The surface that the binder covers is made mostly of loops, where acidic side chains lie alongside aromatic rings and a few arginines. It belongs to a bacterial protein annotated as a putative amidase domain-containing protein, and the binder is a helical miniprotein of 72 residues.

Target sequence: MDYNFKKTDTELFPYNRINAYRYAKRWALDRNPRFYDFEDLGGDCTNFASQVLYAGGCPMNYTKWTGWYYNNLNDRAAAWTGVEYLYKFLINNKGRGPVGRLCDIKEIEIGDIVQLNFEQDNIFNHSPVVVRIERPINPDNIFIAAHTDDRFDYRLSNYYYTDIRFIHIEGYRY

Starting binder sequence: DWKGLTRAEKNARRKATRDKVQRLLDRAKAEGDEEKYITLRHIESKLVVMGFSEDKAEALFKEKGLEEELNQ

Computed backbone of the complex, before any changes:
């Protein structure tokens, strides 16, 4: 049973998918010096995805422990850099910041998040960002940007994953 | 020392490692060596997350008994 608070009673501002795309294109093969590079601390993929969401207009949520924010290496939310923490934040966020929904592949749009599991353990470990979609919509026709390893315009079906989920960004709250 | 490299130097080394892994994948597929192909795809998937640094690739290839393949 999906118990949702009525969406018409909650103001969501539109996620700027054009700005998200522009950010992803600018930084997919590089590192924005405003952010620490987590490559050697378990990977940079979710940090990059969070930067894309932020570039798309999504404000940070400074709720301690359960928010989504980045000030520096030593002052950030788990959701900013962690695959499963980002998922949980997006799906459950009733406050400030981006709001996401688990969706069917055909609902995905540019700037949305795809998450992959490469193991047999039900723990997702990669967070690419969608940057191009062709028809018919399937993993051969969805292209992503990601960090560690740096990819831009990379075909989703080239990944050898055991599980996949799609997160549609519905918008954000102040 | 990896730590002393510029971003451009790191990216060039990652690309070289990525290209080696791709050539090995292509060869295994062309030869019909399904077991090696699957093993290489699993190694590739781990490197996607960890990064295609030379030391991480060498460790994963050694773990699977494929270190000589990587050095060609």
């Amino acid at each position: 049973m999906d118990y949702n608070f009525k969406k018409t009673d909650t103001e969501l501002f539109p996620y700027n998918r054009i700005n998200a795309y522009r950010y992803a294109k600018r930084w997919a093969l590089d590192r924005n010096p405003r952010f620490y590079d987590f490559e050697d601390l378990g990977g940079d993929c979710t940090n990059f995805a969070s930067q894309v969401l932020y570039a798309g207009g999504c404000p940070m949520n400074y709720t301690k422990w359960t928010g989504w924010y980045y000030n520096n290496l030593n002052d950030r939310a788990a959701a900013w850099t962690g695959v499963e923490y980002l998922y949980k934040f997006l799906i459950n966020n009733k406050g400030r910041g981006p709001v996401g929904r688990l969706c069917d592949i055909k609902e995905i749009e540019i700037g949305d998040i795809v998450q992959l599991n490469f193991e047999q353990d039900n723990i997702f470990n990669h967070s690419p960002v969608v940057v191009r979609i062709e028809r018919p919509i399937n993993p051969d026709n969805i292209f992503i940007a990601a960090h560690t390893d740096d990819r831009f315009d990379y075909r989703l079906s080239n990944y050898y994953y055991t599980d996949i989920r799609f997160i549609h960004i519905e918008g954000y709250r102040y | 020392d990896w730590k002393g490299l510029t971003r451009a130097e790191k990216n060039a080394r990652r690309k070289a490692t990525r290209d080696k892994v791709q050539r090995l994948l292509d060869r295994a597929k062309a030869e019909g060596d399904e077991e090696k192909y699957i093993t290489l795809r699993h190694i590739e998937s781990k490197l996607v997350v960890m990064g295609f640094s030379e030391d991480k690739a060498e460790a994963l290839f050694k773990e699977k008994g494929l270190e000589e393949e990587l050095n060609q």

No experiment backs the structures or binding outcomes described here; all are computed predictions. Each step makes one or more replacements in the best design so far and is compared with it.

Is H42R a replacement that gains affinity? Yes, predicted affinity improves. His42, in the binder's second helix, only grazes the target's Tyr160, whereas arginine rests against it. The longer side chain probably reaches the ring more easily and covers more of it. H42R is carried forward.

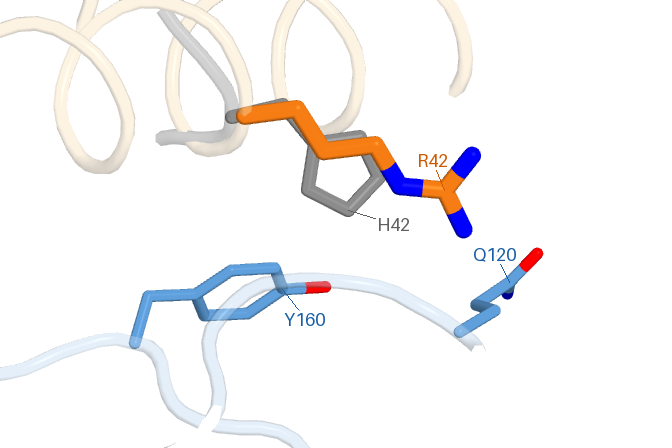
H42R beside target Gln120 and Tyr160, with the old side chain in gray, the new one in orange and target residues in blue. These views use one predicted model apiece and draw its polar contacts as dashes; the text goes by what most predictions agree on, which may be fewer bonds.

Gain, loss or no change from S45R? A predicted loss. Ser45, in the binder's second helix, touches target Phe118 and hydrogen-bonds to the backbone of target Tyr160. Arginine touches both residues but bonds to the backbone of Phe118 instead. Although the first helix picks up contacts, binder Lys46 loses its salt bridge to target Glu119, which suggests that fitting the long side chain disturbs its neighbors. Ser45 stays.

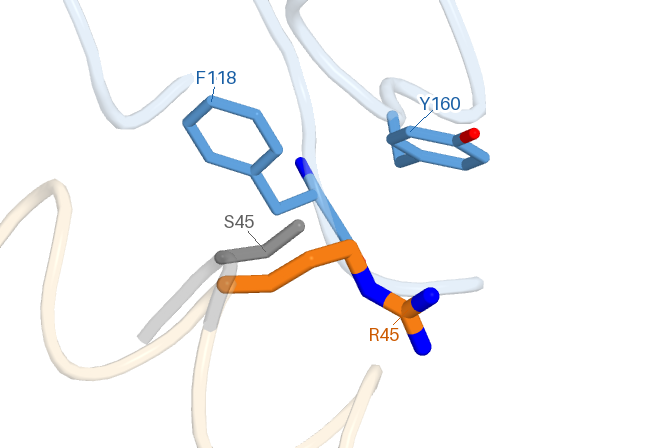
S45R with target Phe118 and Tyr160.

How does W2Y + R7N + S45V change affinity for the target? It is predicted to lower it sharply. Beforehand, the binder's loop residue Trp2 skims target Glu39 and Asp40, and its first-helix Arg7 pairs with target Asp37. The variant cannot be placed reliably, so its contacts are unknown. Losing arginine's charge or serine's hydroxyl could matter, but the three effects cannot be separated. None of the replacements is kept.

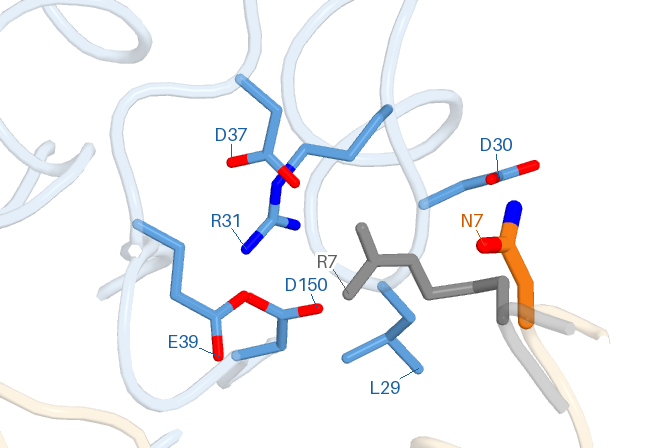
R7N, overlaid on the earlier design's pose, near target Asp30, Arg31, Asp37 and Glu39.

Does R18E + R41F bring a gain in affinity? No, predicted affinity falls steeply. Binder Arg18, in the first helix, forms a salt bridge with target Asp149, and binder Arg41, in the second, lies against target Tyr160. No trustworthy bound arrangement emerges for the variant. Glutamate might be repelled by Asp149, though the phenylalanine may be just as responsible. Both arginines remain.

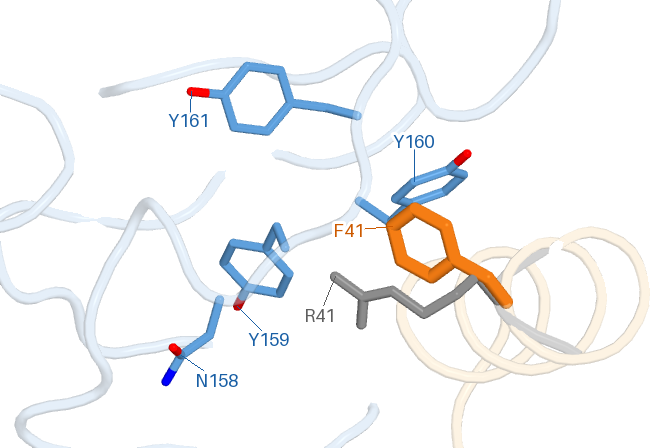
R41F, superimposed on the earlier design's pose, with target Asn158, Tyr159, Tyr160 and Tyr161.

Gain, loss or no change from L25I + V49L? A computed gain. In the binder's second helix, Val49 contacts only target Phe118, while leucine also reaches target Asn125 and His126. Binder position 25, in the first helix, makes no lasting target contact with either side chain. Fuller packing by the larger leucine is the likelier explanation, although V49L is not tested alone. Both replacements join the best design so far.

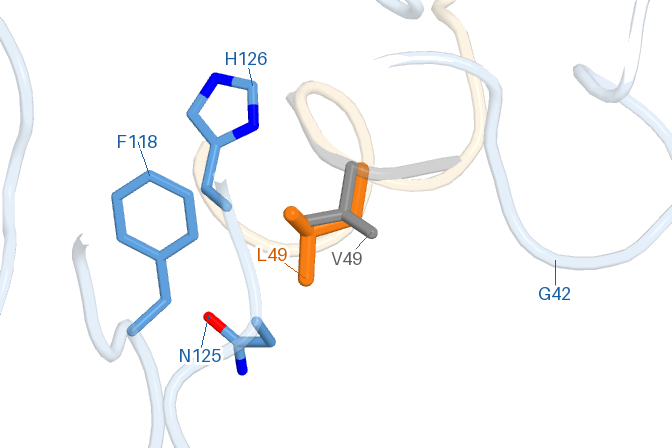
V49L among target Gly42, Phe118, Asn125 and His126.

How does S53R change affinity? It probably raises it, according to the prediction. Ser53 sits in a binder loop and has no consistent partner on the target. Arginine forms a salt bridge with target Asp40, apparently supplying the length and charge to reach this acidic patch. The design comes out ahead even though binder Arg7 loses its bridge to target Asp37, and S53R is kept.

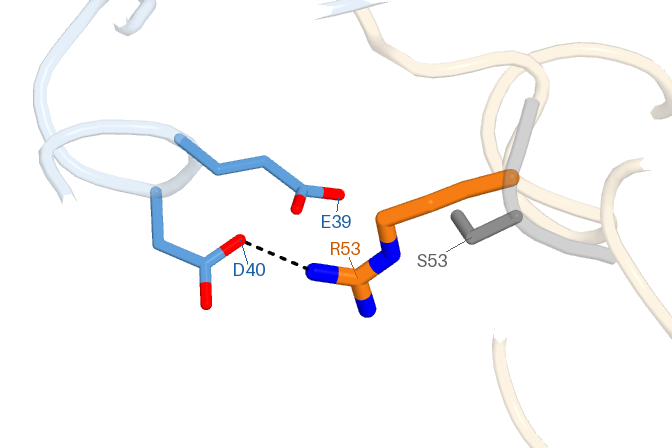
S53R next to target Glu39 and Asp40.

Is S45Y an affinity-raising replacement? No, it greatly reduces predicted affinity. The binder's serine fits against target Phe118 while bonding to the backbone of target Tyr160, and with tyrosine there the complex can no longer be modelled with confidence. As with arginine, a plausible cause is too much bulk between two target rings. Serine is retained.

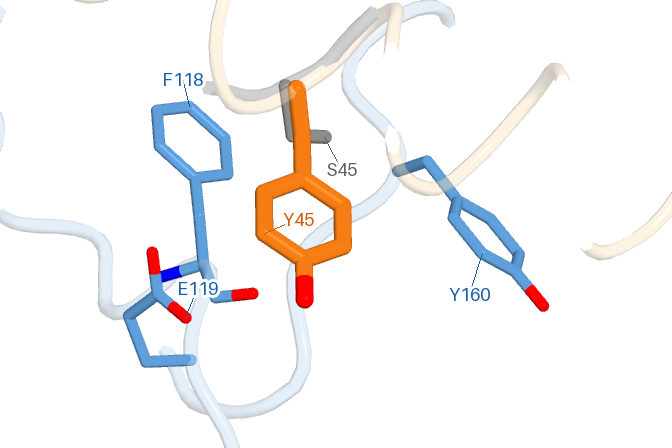
S45Y with target Phe118, Glu119 and Tyr160.

Gain, loss or no change from R18Y + R41A + F52R? A large predicted loss. Binder Tyr18 trades the salt bridge with target Asp149 for contacts with target Arg151 and Tyr154. Binder Ala41 still touches target Tyr160 but lacks arginine's hydrogen bond to the backbone of target Asn158. In the binder's loop, Phe52 rests on Asp149; Arg52 adds a salt bridge there but brings its charge near the positive Arg151. Binder Arg42 and Leu49 also lose packing. The new contacts seem not to repay the old ones, and the set is dropped.

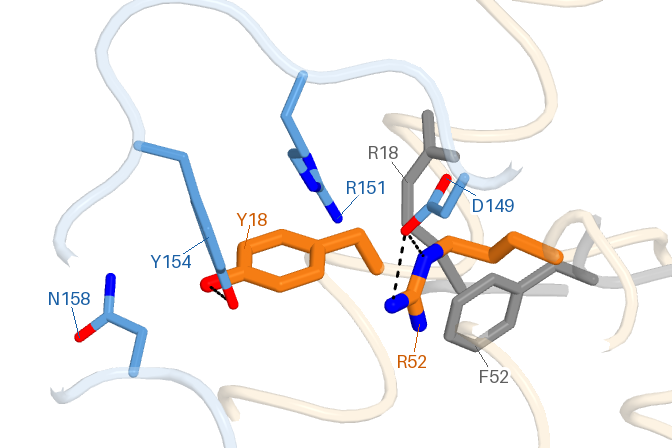
R18Y and F52R with target Asp149, Arg151, Tyr154 and Asn158.

What does R41Y + V48Y do to affinity? It is expected to weaken it severely. Val48, in the binder's second helix, nestles among target Phe118, His126, Asp149 and Tyr159, its backbone hydrogen-bonded to that of Asp149. The variant yields no dependable structure of the complex. Tyrosine may be too large for this niche, and replacing binder Arg41 may also cost the bond to target Asn158. Neither replacement goes forward.

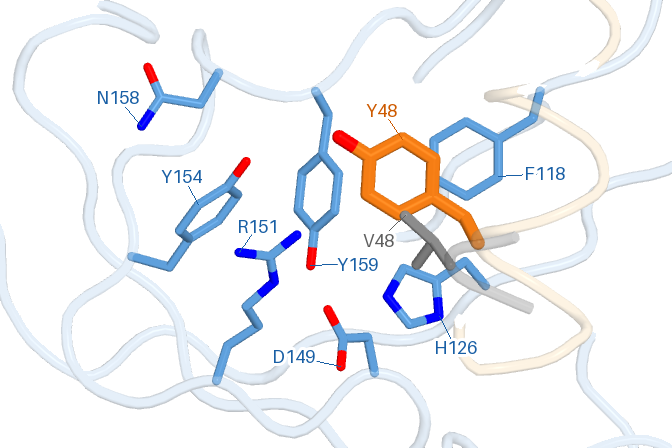
V48Y amid target Phe118, His126, Asp149 and Tyr159.

Does D55H improve affinity? No, computed affinity is about the same. Neither aspartate nor histidine at this position in the binder's third helix engages the target steadily, which fits the neutral result. Binder Arg53 acquires a salt bridge to target Glu39 without evident benefit. The best design so far keeps Asp55.

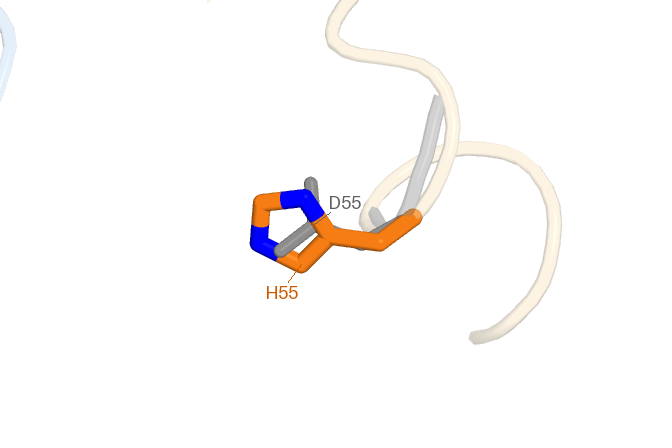
D55H, with no target residue near enough to be drawn.

Gain, loss or no change from R7Q + V48T? Essentially no predicted change. Binder Arg7 now forms salt bridges with target Asp30 and Asp150 but sits close to the target's positive Arg31. Glutamine still touches Asp30 and hydrogen-bonds to Asp150, perhaps giving up attraction and repulsion together. Binder Thr48, similar in shape to valine, retains the backbone bond and the contacts with target Phe118 and Tyr159, though not the packing against target His126 and Asp149. The replacements may each be neutral or may cancel, and neither is adopted.

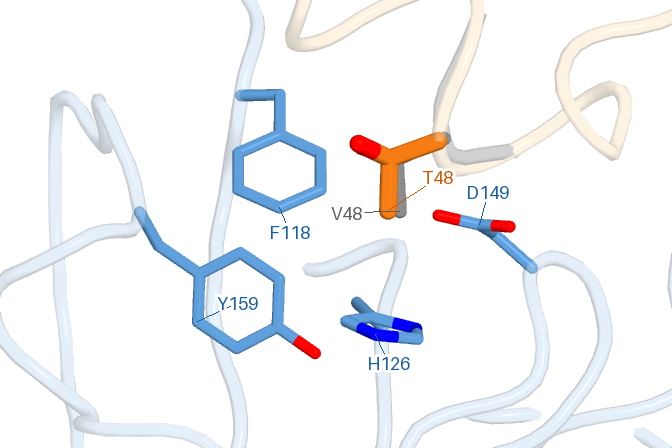
V48T with target Phe118, His126, Asp149 and Tyr159.

How does R7I + R42L + R53A affect affinity? The prediction is a steep drop. Three binder arginines disappear: Arg7, paired with target Asp30 and Asp150; Arg42, lying on target Tyr160; and Arg53, paired with target Asp40. Where the variant would sit is uncertain. Removing so much positive charge probably suits this acidic surface poorly, especially as Arg42 and Arg53 each help when introduced alone. All three stay.

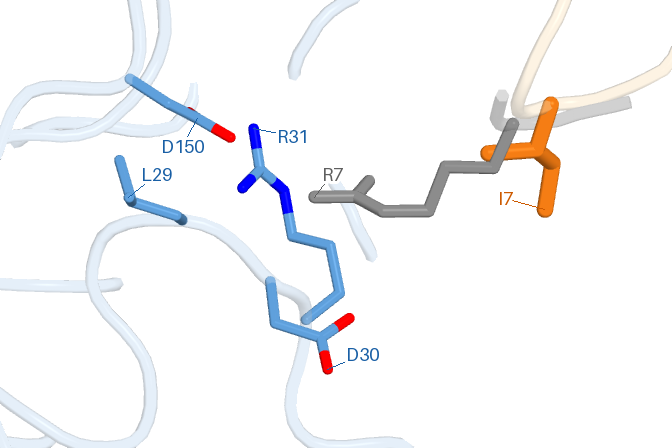
R7I, laid over the earlier design's pose, near target Leu29, Asp30, Arg31 and Asp150.

Is R41V + K46R + V48I a combination that gains affinity? No, modelled affinity is much lower. Along the binder's second helix, Arg46 preserves lysine's salt bridge to target Glu119 and adds packing there. Val41, however, touches target Tyr160 without bonding to target Asn158. Binder Ile48 keeps target Phe118 and Tyr159 but loses His126 and Asp149, backbone bond included. The two missing bonds to the target's backbone are plausible causes, with neither isolated. The set is discarded.

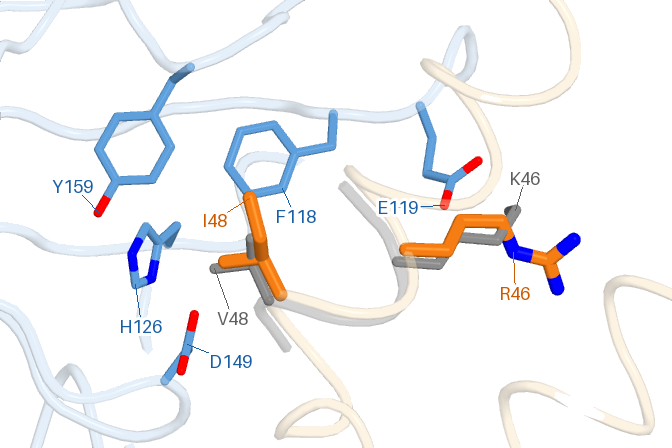
V48I and K46R with target Phe118, Glu119, His126, Asp149 and Tyr159.

Gain, loss or no change from V48K + F52N? A heavy computed loss. Binder Lys48 holds the backbone bond to target Asp149 but no longer touches target Phe118 or His126. Binder Asn52 exchanges phenylalanine's packing against Asp149 for a hydrogen bond, and binder Arg41 loses its bond to target Asn158. Putting charged and polar groups in place of two hydrophobic side chains probably costs more than a new bridge from binder Arg14 to target Asp150 returns. The best design so far stands.

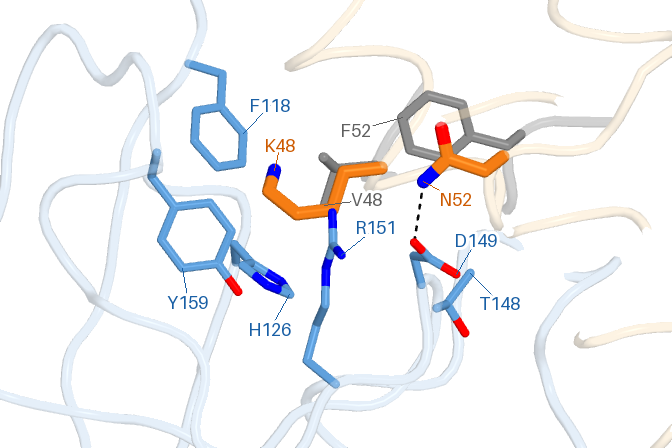
V48K and F52N near target Phe118, His126, Asp149 and Tyr159.

How does R41E change affinity for the target? It is predicted to lower it greatly. Glutamate still lies against target Tyr160, but the hydrogen bond to the backbone of target Asn158 is gone. Elsewhere, binder Arg7 shifts from target Asp30 to Asp37. Arginine can donate a hydrogen bond to a backbone carbonyl and glutamate cannot, which may explain the result together with the reversed charge. This step shows that position 41 matters on its own, and Arg41 remains.

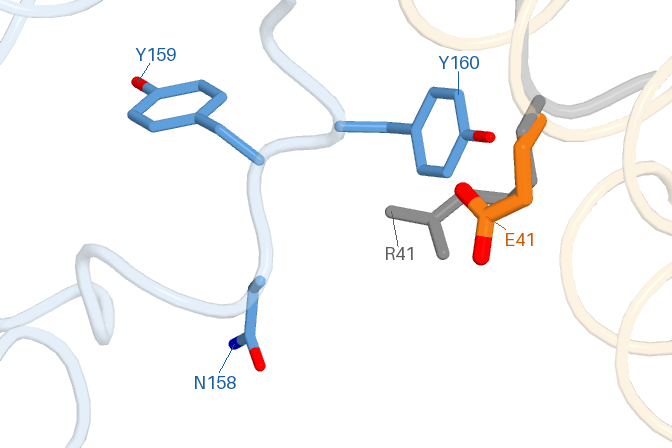
R41E beside target Asn158, Tyr159 and Tyr160.

Does R7Q + S45N + E69L raise affinity? No, predicted affinity is roughly unchanged. Binder Gln7 again trades its salt bridges for a hydrogen bond to target Asp150. Binder Asn45 keeps the bond to the backbone of target Tyr160 and adds one to that of target Phe118, suggesting that a compact polar side chain is tolerated. Binder Arg42, though, loses contact with Tyr160. Position 69, in the binder's fourth helix, has no stable target contact before or after. These replacements are not carried forward.

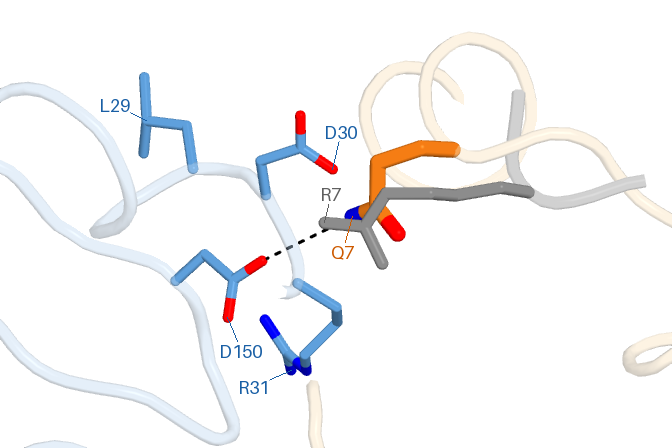
R7Q with target Leu29, Asp30, Arg31 and Asp150.

Gain, loss or no change from R7Q + K15E + L24A? A predicted gain. Binder Gln7 gives up arginine's salt bridges and its unfavorable approach to target Arg31. It touches target Leu29 and Asp30, and hydrogen-bonds to target Asp150 and the Leu29 backbone. Binder Asn11 and Arg14 gain bonds to the backbones of target Leu29 and Thr148, respectively, although Arg14 now nears Arg31. Positions 15 and 24, also in the binder's first helix, make no persistent target contact in either form. Since the other combinations containing R7Q are neutral, the contacts do not settle which replacement helps. All three are kept.

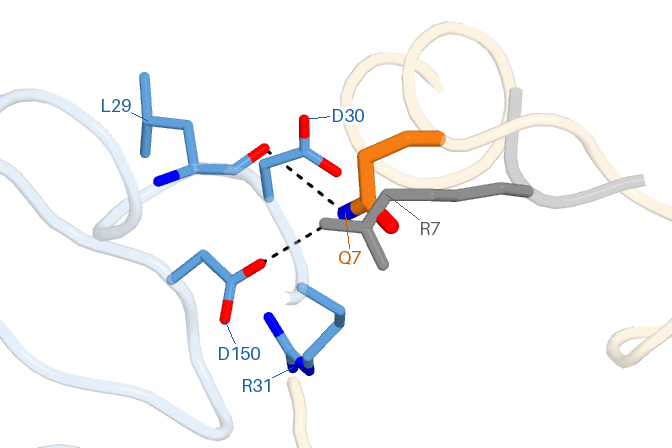
R7Q among target Leu29, Asp30, Arg31 and Asp150.

The best design overall carries R7Q + K15E + L24A + L25I + H42R + V49L + S53R. It is predicted to bind far better than the starting design, and its interface is modelled with confidence.

Final binder sequence: DWKGLTQAEKNARREATRDKVQRAIDRAKAEGDEEKYITLRRIESKLVLMGFREDKAEALFKEKGLEEELNQ

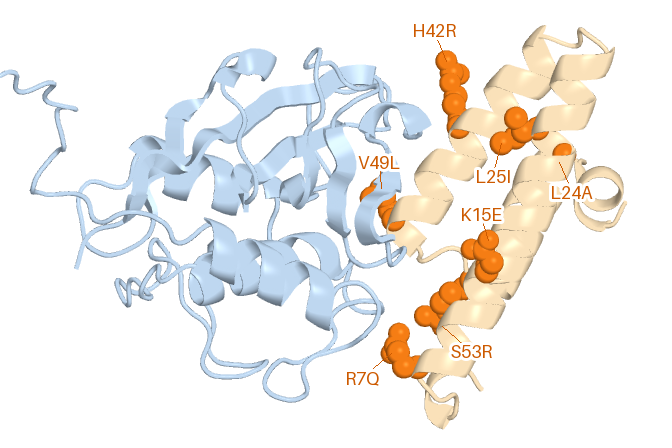
The whole final complex, with the target in pale blue, the binder in pale orange and the side chains that differ from the start as orange spheres.

For this target, the predictions favor a binder whose second helix fits closely against the target's Phe118, His126, Tyr159 and Tyr160. They prefer arginine at binder position 41, bonded to the backbone of target Asn158, and another at 42, lying on Tyr160. Binder position 45 suits a small polar residue, serine or possibly asparagine. Position 48 suits a valine-sized side chain that preserves the backbone bond to target Asp149, while 49 has room for leucine.

Around that center, the favored design meets target acids with positive charges: binder Arg14 with Glu39 and Asp150, binder Arg18 with Asp149, binder Lys46 with Glu119, and binder Arg53 with Glu39 and Asp40. It also keeps binder Phe52 against Asp149. At binder position 7, beside target Arg31, neutral glutamine can serve.

The predictions argue most directly against bulky side chains at binder position 45 and an acid at 41. On the evidence of combined replacements only, they also disfavor other departures from Arg41, larger side chains at 48, polar residues in place of Phe52, and the removal of several interface arginines at once.